# Fitting a helical minibinder to a pufferlike patch of charge on a pyrin domain

A protein surface rich in charged side chains is comfortable in water. A binder must repay the cost of displacing that water, by pairing charges or covering exposed nonpolar atoms. That is the problem on this pyrin domain-containing protein from Cyprinodon variegatus.

Target sequence: MYSEENLSDFMDELTDDEFRRFKWHLKKETWNNIPPIKQAQLDKCDRLDTVDLMVQKYQLSGAATVMGIILEKQSRNDLINQTVSNLSPTRPI

Starting minibinder, 94 residues: SMRRIARRLIEAIENGASDREIARVADELTEAADRILERAEREGGLSRSMEQLAFRAWGMANELYGKLKRKEISEEEMREYLRFFKYLLRVLEQ

Predicted complex (target, then binder):
């Protein structure tokens, strides 16, 4: 399970273009019957604001799930896999 | 079309149109880019480079709109937006 700090770290790894794309996906995402975050709220958000808004909207576990869904759509599962590899000393990915 | 709207946005900025007029055209560009991206997500058929450009167009136009509505844009930022929209128009005219 990811912490809010982990979610912020994922966002910090995105280029500005990737972050814009993330916000576009986020305003389209309906998860667990919760309506998407509105574009007007996202327009003023930097990366940390966006994580805060996701956690406020979906709770931590929901925000982590939505983050994973969007990162997969952007072909950035490497960020998630890299974090898991750094936490576990078992086998390299 | 996104090409015509981008041209109108560039002209509005360069001709010193009001912030309200510039914001209105930026909103139109945001909507045009959004429609292209929704179609591409649903149906595919957009190259990776064109998809990236459409996302950037969406984001840049939307940011410009918001900054104009809040009166929070500098001359330097406006020049950066203008540079991007000129690049966008050049690509779309190919």
């Amino acid at each position: 399970m990811y912490s809010e700090e982990n979610l912020s770290d994922f966002m910090d790894e995105l280029t500005d273009d990737e972050f814009r794309r993330f916000k576009w996906h986020l305003k389209k995402e309906t998860w667990n019957n919760i309506p998407p975050i509105k574009q007007a709220q996202l327009d003023k958000c930097d990366r940390l604001d966006t994580v805060d808004l996701m956690v406020q909207k979906y709770q931590l576990s929901g925000a982590a799930t939505v983050m994973g869904i969007i990162l997969e759509k952007q072909s950035r599962n490497d960020l998630i896999n890299q974090t898991v590899s750094n936490l576990s000393p078992t086998r390299p990915i | 079309s996104m090409r015509r709207i981008a041209r109108r946005l560039i002209e509005a900025i360069e001709n010193g149109a009001s912030d309200r007029e510039i914001a209105r055209v930026a909103d139109e560009l945001t909507e045009a880019a959004d429609r292209i991206l929704e179609r591409a997500e649903r149906e595919g058929g957009l190259s990776r480079s064109m998809e990236q450009l459409a996302f950037r167009a969406w984001g840049m136009a939307n940011e410009l709109y918001g900054k104009l509505k809040r009166k929070e844009i500098s001359e330097e930022e406006m020049r950066e937006y203008l540079r991007f929209f000129k690049y966008l128009l050049r690509v779309l005219e190919q």

All structures and outcomes here are computed, and none has been checked by experiment. Each candidate is compared with the template, meaning the best design so far, and substitutions are always in the binder. The starting design has no reliably modelled binding position.

## Along binder helices 2 and 3

Here's my read on D to N at position 34, F to R at 55 and M to L at 60: probably a loss in predicted affinity. Neither template nor candidate docks convincingly, so contacts cannot apportion the blame.

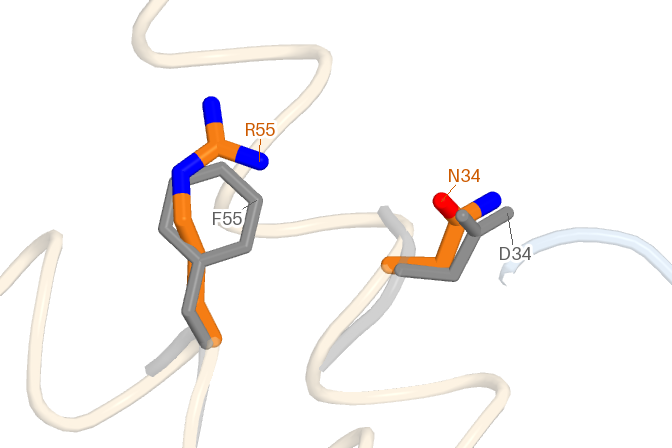
D to N at 34 and F to R at 55, with the old binder laid onto the new pose and old side chains gray, new ones orange and target residues blue, though none is near enough to draw. Here and below, any dashes link polar atoms that lie close in one sampled model; the text goes by what most predictions agree on, which may be fewer bonds.

If E to D at position 51 goes in, the target should find an essentially unchanged partner in the model. The acid is shorter, the docking stays uncertain, and the template stands.

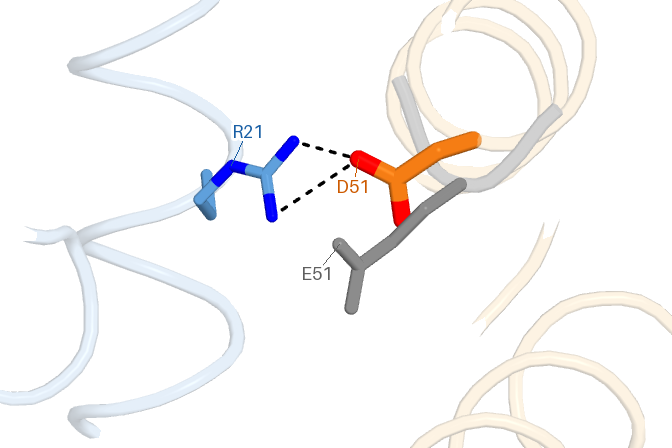
E to D at 51, with target R21.

When F to W at position 55 is introduced, predicted binding weakens. There is no trustworthy pose to show why the larger ring does worse.

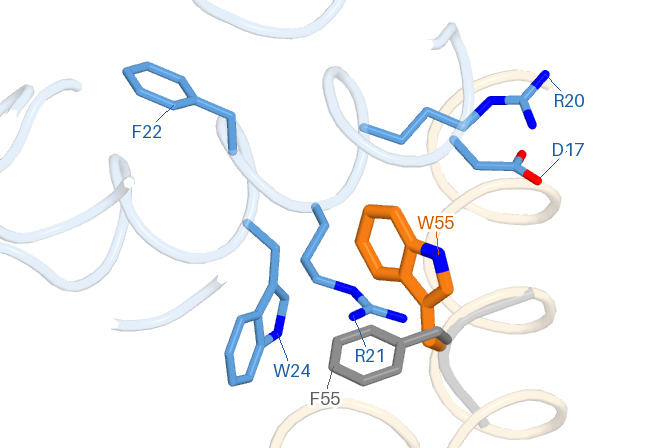
F to W at 55, with the old binder laid onto the new pose, and target D17, R20, R21, F22 and W24.

For M to Y at position 60, computed binding holds about level. The placement remains unresolved, and the tyrosine is not kept.

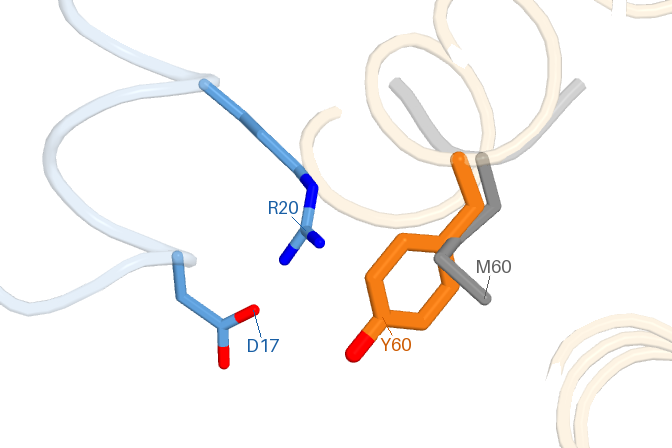
M to Y at 60, with target D17 and R20.

My read on R to L at position 56, E to D at 63 and R to Y at 70 is a drop in predicted affinity. Positive charges disappear and an acid shortens, but without a dependable complex I cannot separate their effects.

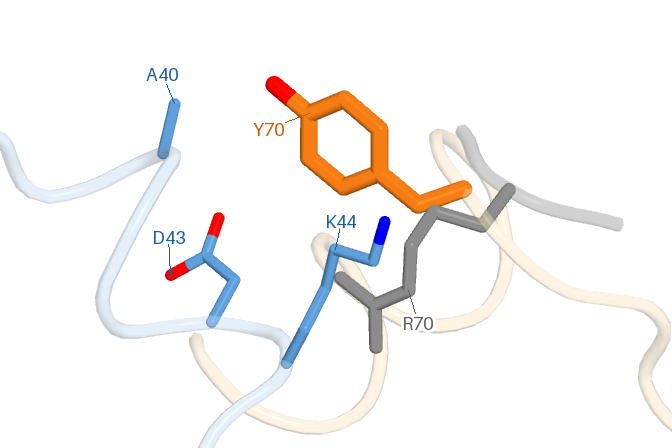
R to Y at 70, with the old binder laid onto the new pose, and target A40, D43 and K44.

With N to G at position 62, the target is expected to find a tighter partner. A credible pose now appears, with G62 just grazing target D43. Glycine offers almost nothing to bind with, so I infer that the polar asparagine was a poor fit here. This becomes the template.

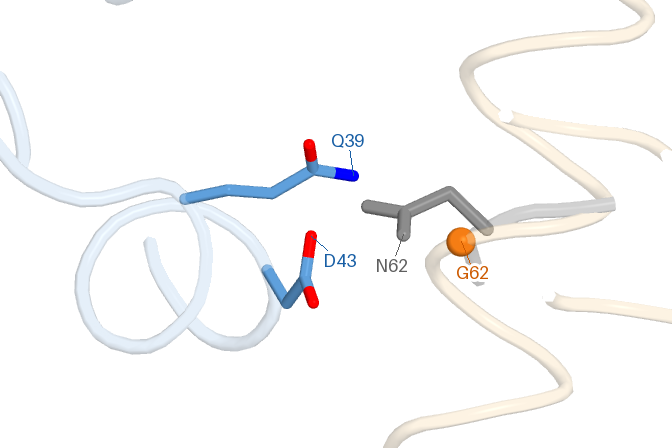
N to G at 62, with target Q39 and D43.

## Around target W24

When L to T at position 37, F to Y at 55 and W to Q at 58 enter together, predicted binding weakens sharply. In the template all three lie against target W24, with F55 also against target R21, and W58 against target K23, K27 and Q39. The candidate has no reliable pose. Making this cluster more polar plausibly spoils the cover over W24, though no single substitution is isolated.

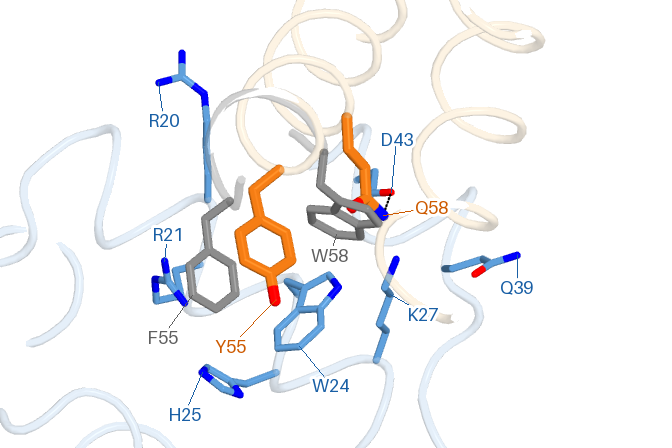
W to Q at 58 and F to Y at 55, with target R20, R21, W24, H25, K27, Q39 and D43.

For D to V at position 34, E to D at 41 and E to W at 51, computed binding is much worse. Binder D34 had hydrogen-bonded to target W24 and formed salt bridges with K27 and K28, while E41 rested on W24 and E51 paired with R21. The docking dissolves, perhaps because acids are withdrawn from a strongly basic face.

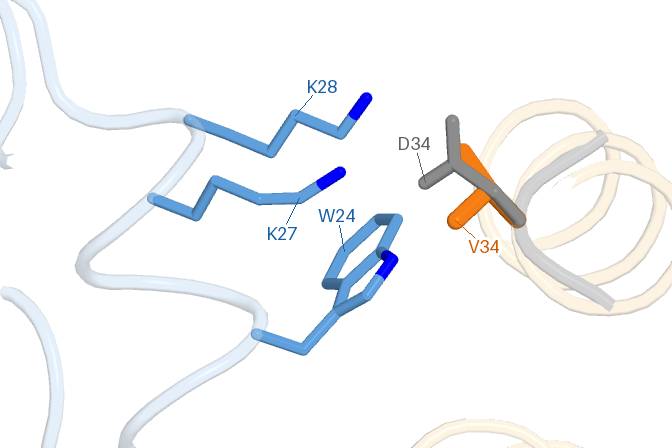
D to V at 34, with the variant laid onto the earlier pose, and target W24, K27 and K28.

I read E to S at position 38, F to W at 55 and R to K at 70 as a large loss in predicted affinity. Binder E38 had leaned on target W24 and paired with K28, F55 had covered R21 and W24, and R70 had touched K44. No convincing pose survives. Tryptophan at 55 already fared worse alone, but serine's inability to form a salt bridge could matter too.

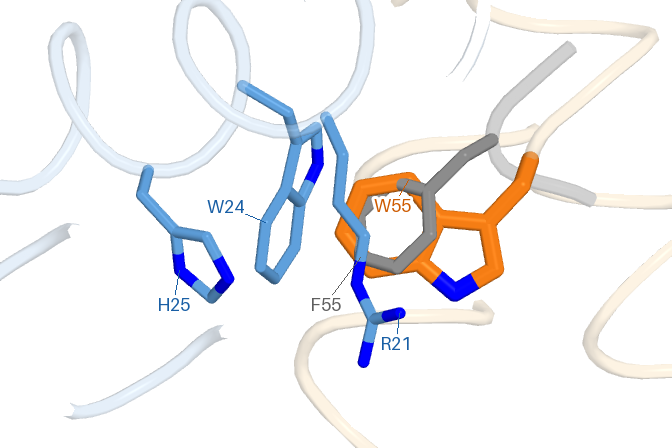
F to W at 55, with target R21, W24 and H25.

## Beside target Q39 and D43

If G to L at position 62 is built in, the model gives the target a far tighter partner. Where glycine only brushed target D43, leucine nestles against both Q39 and D43. Binder K69 and R70 gain salt bridges to D43, and binder R56 meets target D17 and loses its unfavorable closeness to R20.

Leucine is about as large as the original asparagine, so size is unlikely to have been the trouble. I infer that this spot prefers a nonpolar filling, which helps seat the helix. L62 is carried forward.

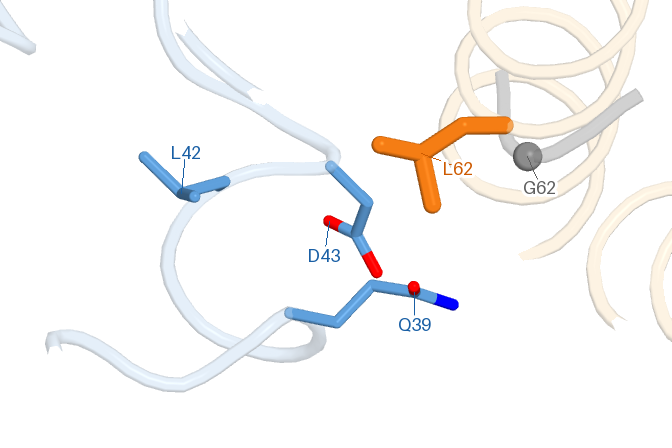
G to L at 62, with target Q39, L42 and D43.

## Binder helices 1 and 2

When I to V at position 10, E to D at 38 and E to M at 41 are introduced, predicted binding improves. Position 10, on helix 1, makes no lasting target contact in either form. Binder D38 keeps the salt bridge to target K28 but gives up the contact with W24, while M41 lies on W24 as the glutamate did. Methionine may be the better neighbor for an aromatic ring, but the credit belongs to the set, and all three enter the template.

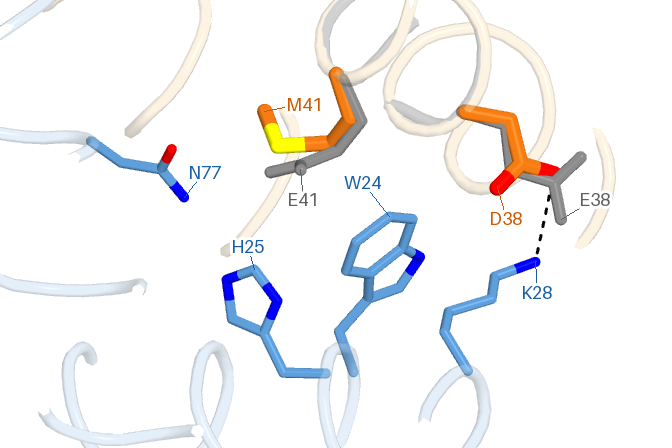
E to D at 38 and E to M at 41, with the old binder laid onto the new pose, and target W24, H25, K28 and N77.

For E to G at position 31, computed binding hardly moves. The glutamate's glancing contact with target Q39 vanishes, so it seems to contribute little. The template keeps E31.

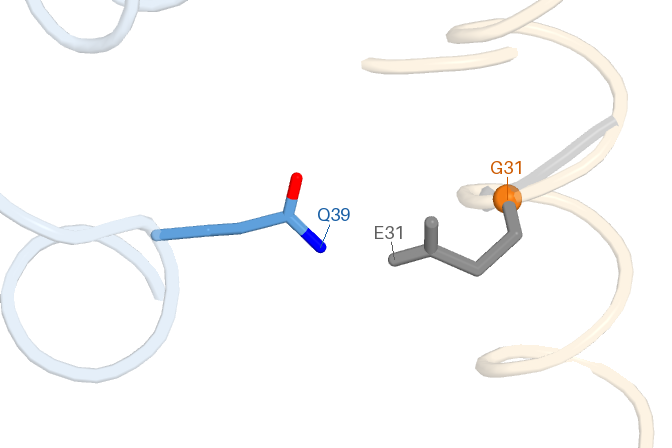
E to G at 31, with target Q39.

## The face of binder helix 3

My read on E to F at position 51 is a steep fall in predicted affinity. The salt bridge to target R21 is gone, the ring merely skims R21 and N77, and the binder shifts. This suggests that the position needs its negative charge.

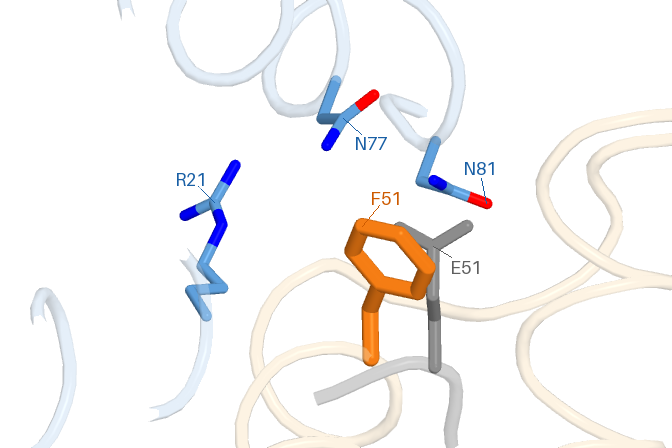
E to F at 51, with target R21, N77 and N81.

Given W to F at position 58, the target is expected to find a much looser partner. Phenylalanine still lies against target W24 and K27, but loses the packing with K23 and Q39 and the hydrogen bond to Q39. Tryptophan's broader ring and its NH donor probably both count.

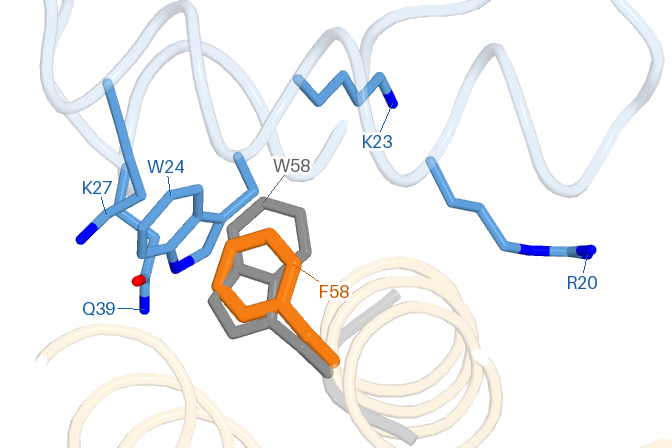
W to F at 58, with target R20, K23, W24, K27 and Q39.

When M to L at position 60 is made alone, modelled binding weakens. Both side chains rest against target R20, so the contacts do not explain the difference, and methionine stays.

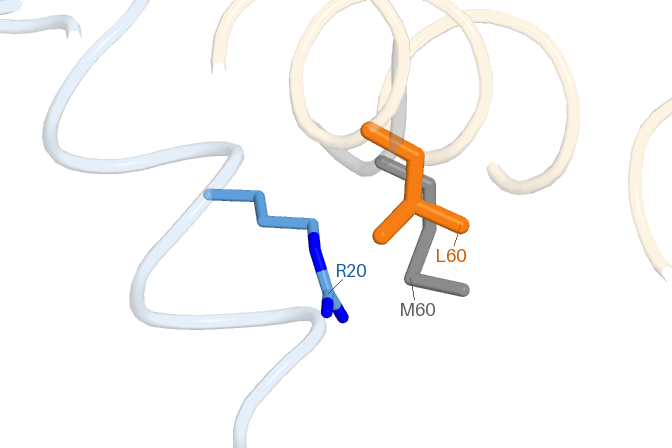
M to L at 60, with target R20.

For R to N at position 48, predicted binding worsens. Arginine reaches lightly to target D78 and N81, whereas asparagine holds no consistent contact. Its length, or its attraction to D78, may be what is missed.

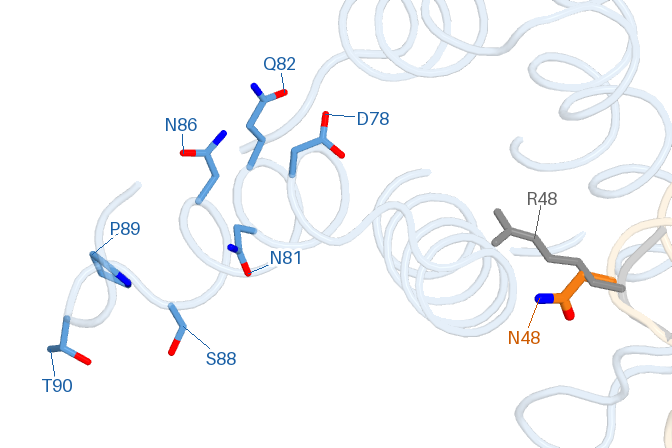
R to N at 48, with target D78, N81, Q82, N86, S88, P89 and T90.

## What the target wants

The best design overall carries V10, D38, M41 and L62. It has a confidently modelled interface and is predicted to bind far better than the start.

Final sequence: SMRRIARRLVEAIENGASDREIARVADELTEAADRILDRAMREGGLSRSMEQLAFRAWGMALELYGKLKRKEISEEEMREYLRFFKYLLRVLEQ

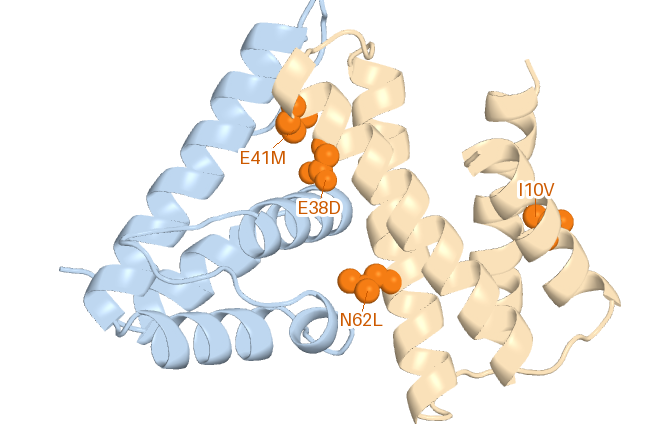
The final complex, with the target pale blue, the binder pale orange and side chains that differ from the start as orange spheres.

The predictions favor nonpolar cover for target W24, supplied by binder L37, M41, F55 and W58. The clearest single-position preferences are tryptophan at 58, which also hydrogen-bonds to target Q39, leucine at 62 against Q39 and D43, and an acid at 51 facing R21.

Around that core, the favored design matches charges. Binder D34 pairs with target K27 and K28, D38 with K28, and E63 with R20. Binder R56 answers target D17, and K69 and R70 answer D43. Most of these pairs are not tested singly, so their individual worth is uncertain. Methionine at 60 and arginine at 48 are worth keeping, while position 31 appears tolerant.

The models argue against shrinking the ring at 58, enlarging it at 55, trading the acid at 51 for an aromatic, leaving 62 as asparagine or glycine, and making the cluster on W24 more polar.